Student: One lysine on the target's C-terminal helix is surrounded by binder residues. The target is EIIBCA-Man from the Terrabacteria group, possibly just one domain of it: MNIVGITSCTCGIAHTYMAREKLLETGEKFGWSVKIETQGSGGVEFALTDEDINAADCVLIASDVAVSGTERFKGKPMVKVPVATAIKSPEHLLRKIEEKLGAMKK

The binder is a nanobody, numbered sequentially like the target, and starts as: QVQLQESGGGLVQAGGSLRLSCAASGNDISNYPTGWYRQAPGKERELVASIILGVIISYADSVKGRFTISRDNAKNTVYLQMNSLKPEDTAVYYCAAAQYWYPDYDALPESDVDYWGQGTQVTVSS

Predicted structure:
Amino acid sequence: MNIVGITSCTCGIAHTYMAREKLLETGEKFGWSVKIETQGSGGVEFALTDEDINAADCVLIASDVAVSGTERFKGKPMVKVPVATAIKSPEHLLRKIEEKLGAMKK
Amino acid sequence: QVQLQESGGGLVQAGGSLRLSCAASGNDISNYPTGWYRQAPGKERELVASIILGVIISYADSVKGRFTISRDNAKNTVYLQMNSLKPEDTAVYYCAAAQYWYPDYDALPESDVDYWGQGTQVTVSS
């Protein structure tokens, strides 16, 4: 599966990066393409490209705050979870996403 | 950014049928959780039916077997077919949509709704 996402947290930049790393590690374990942009008080890092977004099956917003630039994701299914879900349960999260998107393809 | 417009409400005798339509504009809603809420006078607004990702459907127990939610993605439209109508079904019916779906539930909670229609009155006379 191809996933693009955003992580963002006001609790501190460490949670934002940790959520990104957990999602990337889990994606690699599953053999998926996962690309995660971070949005913090210092700005946007690891920005998603138009090519990344166009190829995506789903957009994952792992955030405790409003994120910017969601107009880029027009026409893509968007799933939202708290940052803590991506940190604590990344495999369950990605498997649940796969399960529900698999239902669409019928 | 998304606007929802309901149609198809009206007055109908008990046992009759109506089909509600909700036309969306401003964005393609084929990937948005969508559904129908209703509010009877003096009551809380309640979820009647929802559809997530075009295939995950939930109904309120009170309408199960009588109502059917469906979509026409080419027309960007959500429908509610209401059969065997009862006076208790009398309410204003609202189309609802959300930008996001959430992995751990199969319905559309009111707190997650981002876009509401203006509502259409359904009145079922005995």

What meets that lysine?

Tutor: That is target Lys100. The binder's Asp106 forms a salt bridge with it, while Leu53, Ile56 and Trp101 lie against it. Trp101 also pairs its backbone with the target strand at Met78 and Lys80. All structures and outcomes here are computed by a model, not measured.

Student: What does P103W do in CDR3?

Tutor: It ranks worse than the start. Pro103 fits against target Val79, Val81 and Lys96, and its backbone hydrogen-bonds to Lys100. The mutant has no reliable placement, perhaps because tryptophan is too bulky or the loop needs proline's stiffness.

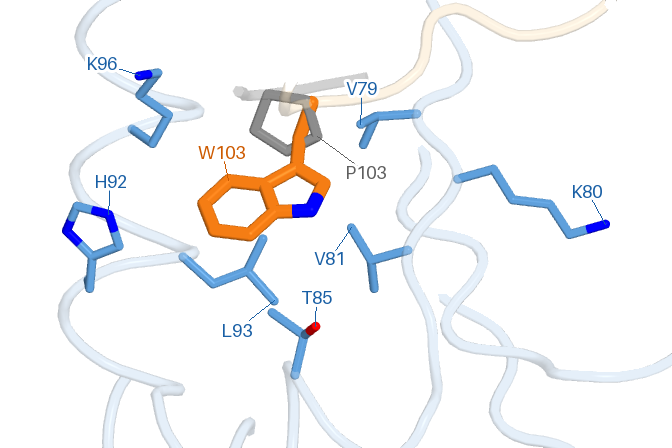
P103W near target Val79, Val81 and Lys96, with the old side chain gray, the new one orange and target residues blue. Only one of the repeated predictions is pictured each time, with dashes for its possible hydrogen bonds; only those that persist from model to model count as bonds in the text.

Student: And V55Y+S111E, in CDR2 and CDR3?

Tutor: The calculation favors the pair, which becomes the running best. Tyr55 keeps valine's contacts with target Ala103 and Met104 and adds a hydrogen bond to the Lys100 backbone. Position 111 makes no lasting target contact either way, so tyrosine is the likelier cause, though neither mutation is tested alone.

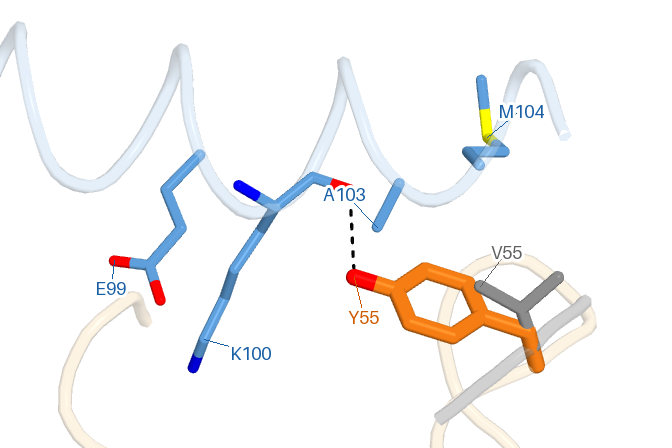
V55Y beside target Lys100, Ala103 and Met104.

Student: What about N27H in CDR1?

Tutor: It is predicted to bind more weakly. Asn27 rests on target Lys74, and histidine loses that contact. The binder's Gln99 picks up target Met78, apparently without compensating.

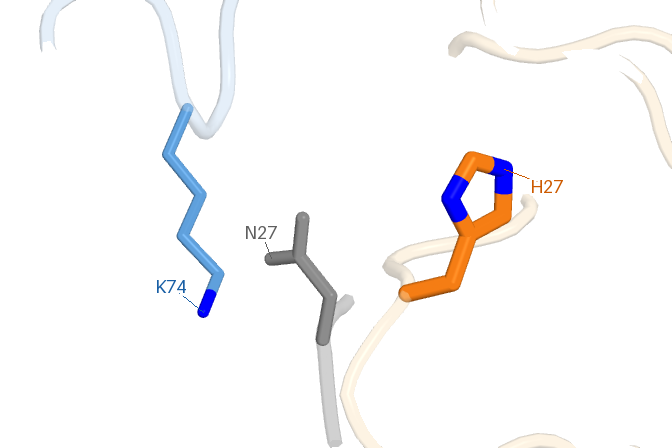
N27H near target Lys74.

Student: Y100R, in CDR3?

Tutor: That is strongly disfavored. The binder's Tyr100 lies on target Ile61, Met78 and Lys80, whereas the arginine mutant cannot be placed confidently. A positive charge probably suits neither the hydrophobic residues nor the lysine.

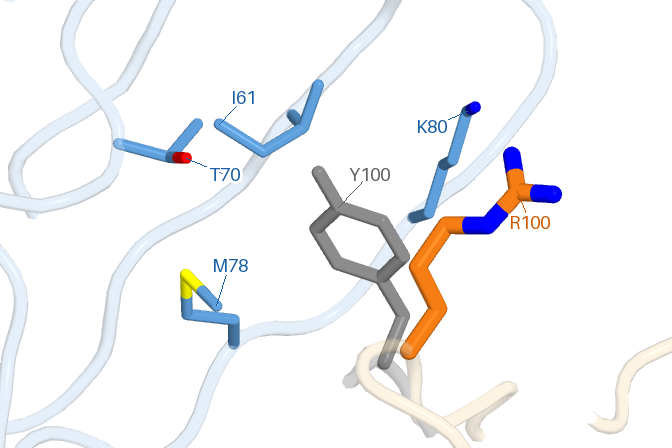
Y100R laid onto the earlier pose, with target Ile61, Met78 and Lys80.

Student: How does L53M fare in CDR2?

Tutor: It ranks worse. Leu53 touches target Lys100, Leu101 and Met104. Methionine trades Lys100 for Pro77, and the binder's Trp101 loses target Leu101. Leucine's branched shape may fit this hydrophobic patch more snugly.

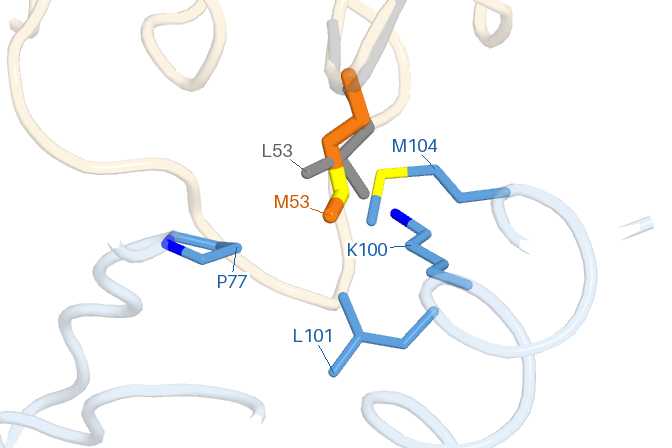
L53M among target Pro77, Lys100, Leu101 and Met104.

Student: And L53P?

Tutor: By the model, it is far less likely to bind, and no dependable pose emerges. Proline presumably cannot reach across leucine's patch, and it may distort CDR2.

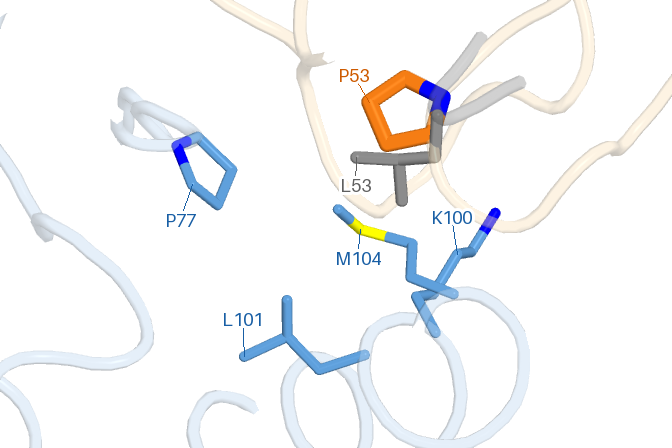
L53P with target Lys100, Leu101 and Met104.

Student: What happens with Y102Q in CDR3?

Tutor: It is predicted to stabilize the complex and is carried forward. Tyr102 leans on target Lys80, which glutamine only grazes. Meanwhile, the binder's Asp104 gains a hydrogen bond to target His92, Pro103 swaps target Val81 for Ile97, and Asn27 loosens from target Lys74. The benefit may come from the loop resettling.

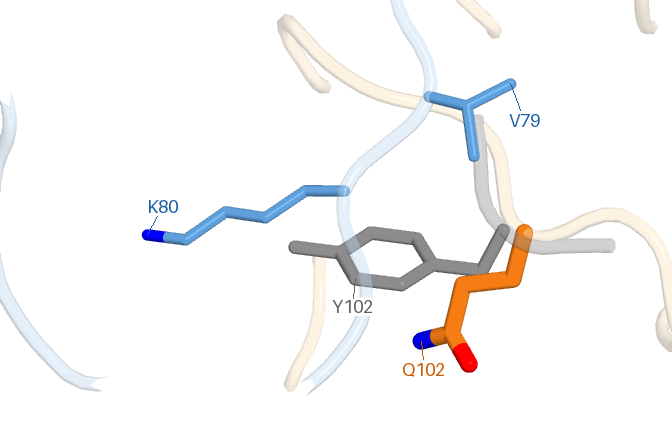
Y102Q beside target Val79 and Lys80.

Student: Back in CDR2, what about Y55W?

Tutor: The calculation disfavors it. Tryptophan covers target Lys100, Ala103 and Met104 but lacks tyrosine's hydrogen bond to the Lys100 backbone. The binder shifts, moving its Asn31 from target Gly75, Lys76 and Pro77 to Met78.

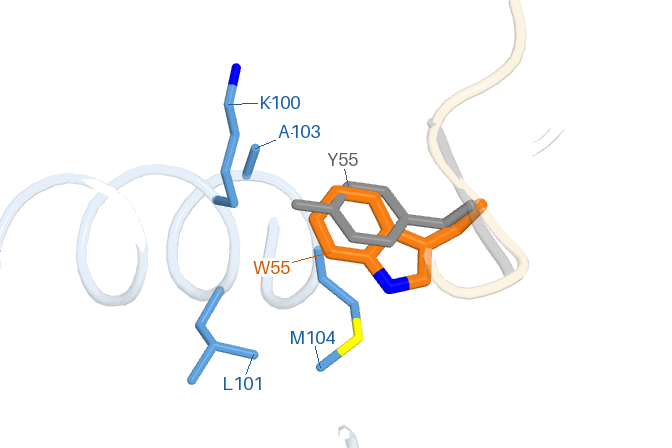
Y55W with target Lys100, Ala103 and Met104, the old binder laid onto the new pose.

Student: And Y55F?

Tutor: That ranks far worse. Phenylalanine touches target Lys100 and Met104, but the hydrogen bond and the Ala103 contact disappear, and the binder shifts similarly. Since only a hydroxyl is removed, that group seems to help hold the binder in place.

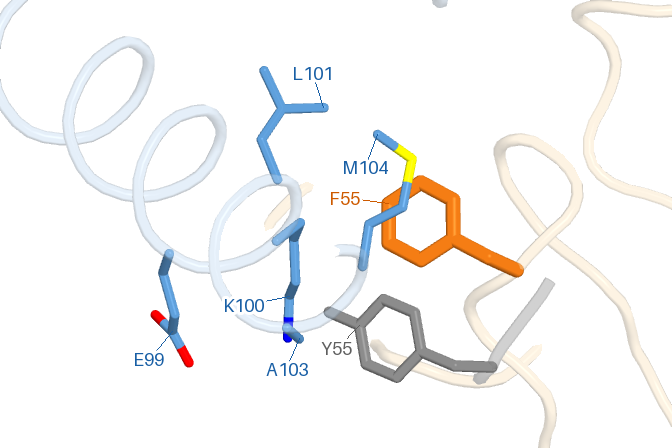
Y55F beside target Lys100, Ala103 and Met104.

Student: What does N27D+D104E do, in CDR1 and CDR3?

Tutor: It is predicted to destabilize the complex greatly. Asp27 loses asparagine's faint contact with target Lys74, while Glu104 keeps the hydrogen bond to target His92 and also presses against it. The pose changes, pulling the binder's Asn31 off the target's Gly75 loop. Neither mutation can be singled out.

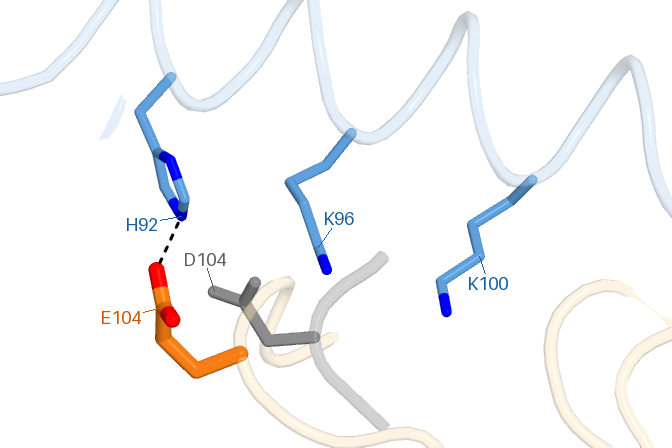
D104E near target His92, Lys96 and Lys100.

Student: How about N31W in CDR1?

Tutor: This mutant is predicted to bind more tightly and becomes the running best. Asn31 hydrogen-bonds to the target's Gly75 backbone and touches Lys76 and Pro77. Tryptophan instead lies on Thr70 and Met78, plausibly burying more hydrophobic surface.

The binder repositions, so its Gln99 hydrogen-bonds to target Lys80 and its Tyr100 to the target's Ser63 backbone. In exchange, Tyr100 and Trp101 give up their hold on target Met78, and Leu53 leaves target Met104.

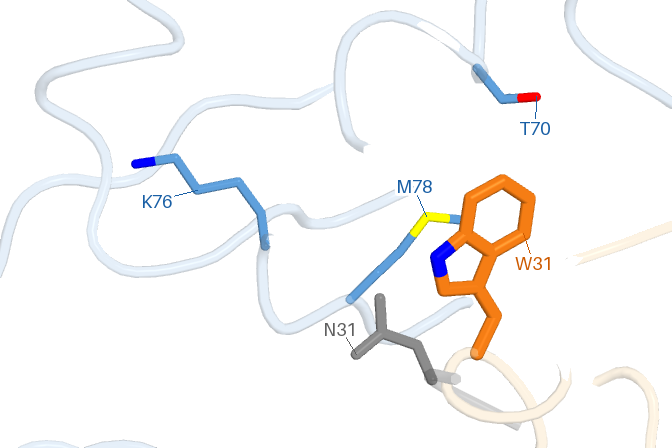
N31W with target Thr70, Lys76 and Met78, the old binder laid onto the new pose.

Student: W101F, in CDR3?

Tutor: It is heavily disfavored. Trp101 spans target Val79, Lys96, Ile97 and Lys100. Phenylalanine keeps the backbone pairing with Lys80 and gains Val81, but loses Lys96 and Ile97. The binder's Tyr100 also loses its bond to target Ser63. The smaller ring probably underfills the space between strand and helix.

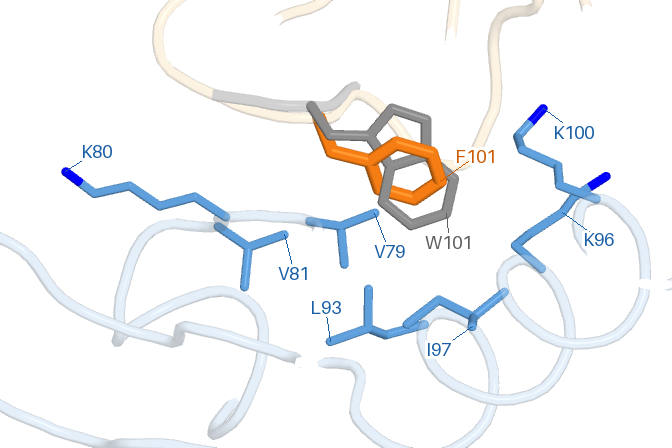
W101F among target Val79, Val81, Lys96, Ile97 and Lys100.

Student: And Y100D+D104G in the same loop?

Tutor: The pair ranks much worse, with no trustworthy pose. It removes both the tyrosine, which bonds to target Ser63 and covers Lys80, Val81 and Pro82, and the aspartate that bonds to target His92. Either loss could be responsible.

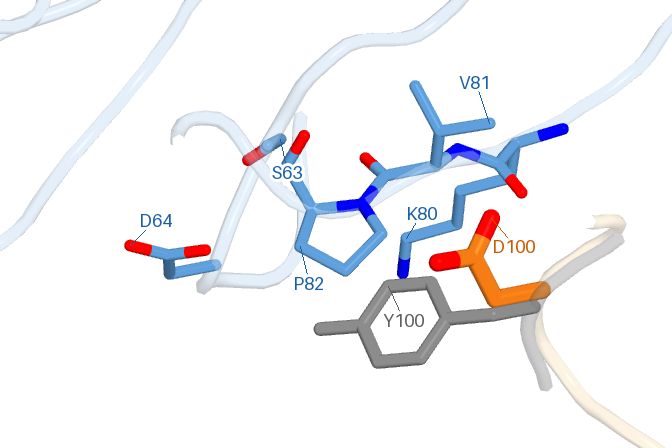
Y100D laid onto the earlier pose, with target Ser63, Lys80, Val81 and Pro82.

Student: What about Y100I?

Tutor: It is predicted to bind far more weakly. Isoleucine sits on target Met78, Val79 and Lys80 and has no hydroxyl for Ser63. As the binder moves, its Trp31 leaves target Thr70 and Met78, and its Gln99 loses the bond to target Lys80. Hydrophobicity alone seems insufficient here.

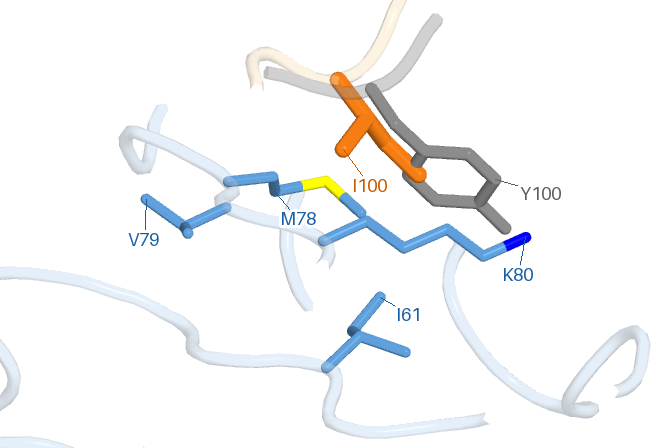
Y100I with target Met78, Val79 and Lys80, the old binder laid onto the new pose.

Student: And Y100K?

Tutor: Binding is much less likely, by the model, which finds no convincing placement. Like arginine, lysine would bring a positive charge near target Lys80. Every replacement tried here also lacks tyrosine's flat ring, which may be the common problem.

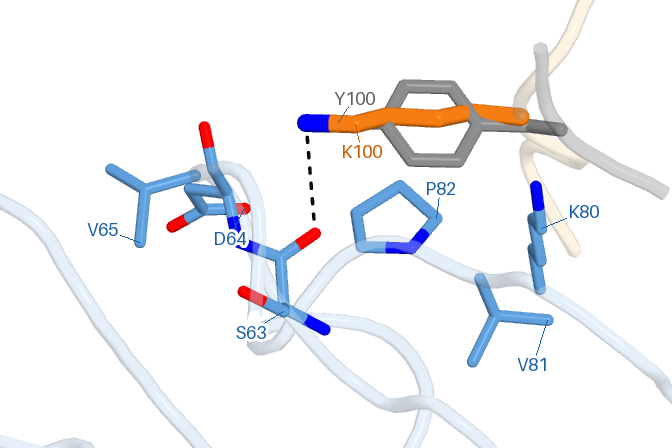
Y100K near target Ser63, Lys80, Val81 and Pro82.

Student: What does I56L do in CDR2?

Tutor: It ranks far worse. Both side chains touch target Lys100, so the local contacts do not explain it. Elsewhere, the binder's Leu53 loses target Leu101, and its Tyr100 loses the bond to target Ser63.

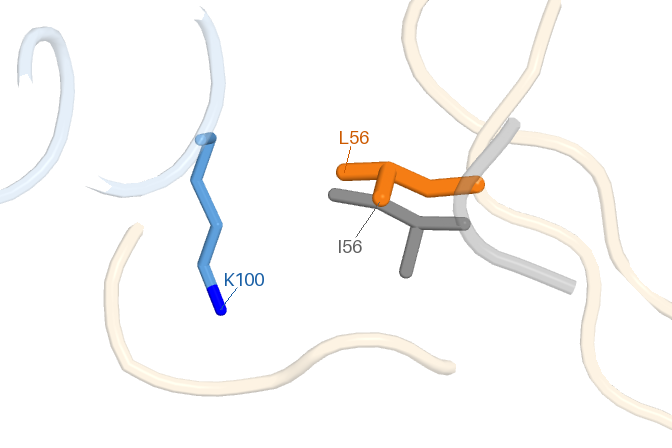
I56L beside target Lys100.

Student: And Y55R+D104G, in CDR2 and CDR3?

Tutor: The calculation strongly disfavors them. Arg55 leaves target Lys100 and hydrogen-bonds instead to the backbone of Ala103, Met104 and Lys106, while Gly104 loses target His92. The binder shifts, taking its Trp31 off target Thr70 and Met78. The new bonds apparently do not compensate, though the two mutations' effects cannot be separated.

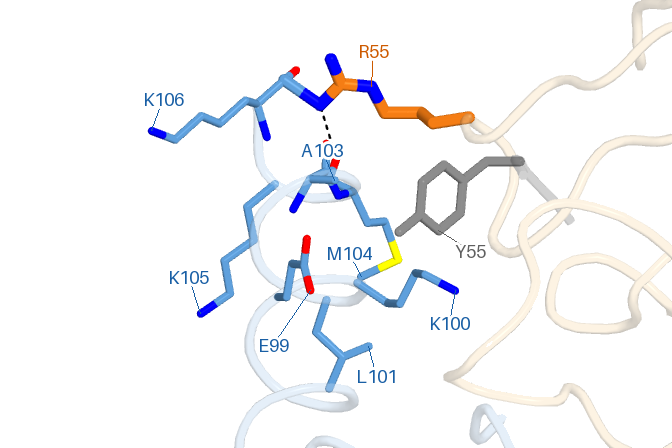
Y55R near target Lys100, Ala103, Met104 and Lys106.

Student: Which design is best overall?

Tutor: The one carrying N31W+V55Y+Y102Q+S111E, which ranks far better than the start and has a confidently predicted interface: QVQLQESGGGLVQAGGSLRLSCAASGNDISWYPTGWYRQAPGKERELVASIILGYIISYADSVKGRFTISRDNAKNTVYLQMNSLKPEDTAVYYCAAAQYWQPDYDALPEEDVDYWGQGTQVTVSS

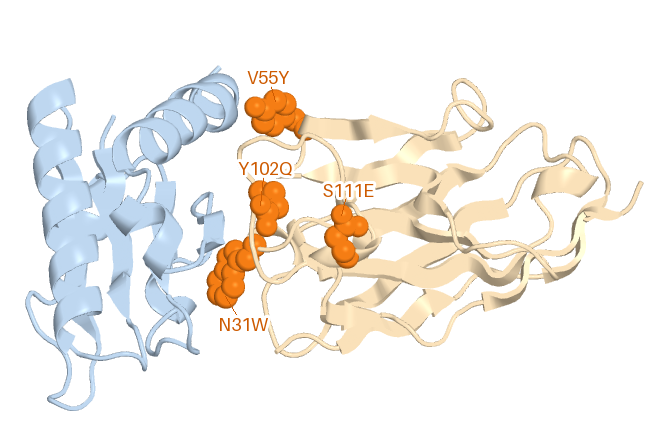
The final complex, with the target pale blue, the binder pale orange and side chains that differ from the start as orange spheres.

Student: So what does this target want from a binder?

Tutor: The predictions favor large aromatic side chains at particular binder positions. Trp101 bridges the target's strand and helix, and Trp31 covers target Thr70 and Met78. Tyr55 and Tyr100 combine ring packing with hydrogen bonds to the target backbone, at Lys100 and Ser63 respectively.

Around target Lys100, they favor keeping the binder's branched Leu53 and Ile56 and its acidic Asp106. The binder's compact Pro103 rests on target Lys96, its Gln99 and Asp104 supply polar partners for target Lys80 and His92, and glutamine is preferred to tyrosine at 102.

They argue against charged or aliphatic residues at binder position 100, bulk at 103, a smaller ring at 101, proline at 53 and losing the hydroxyl at 55. Even conservative swaps such as L53M and I56L are predicted to weaken binding.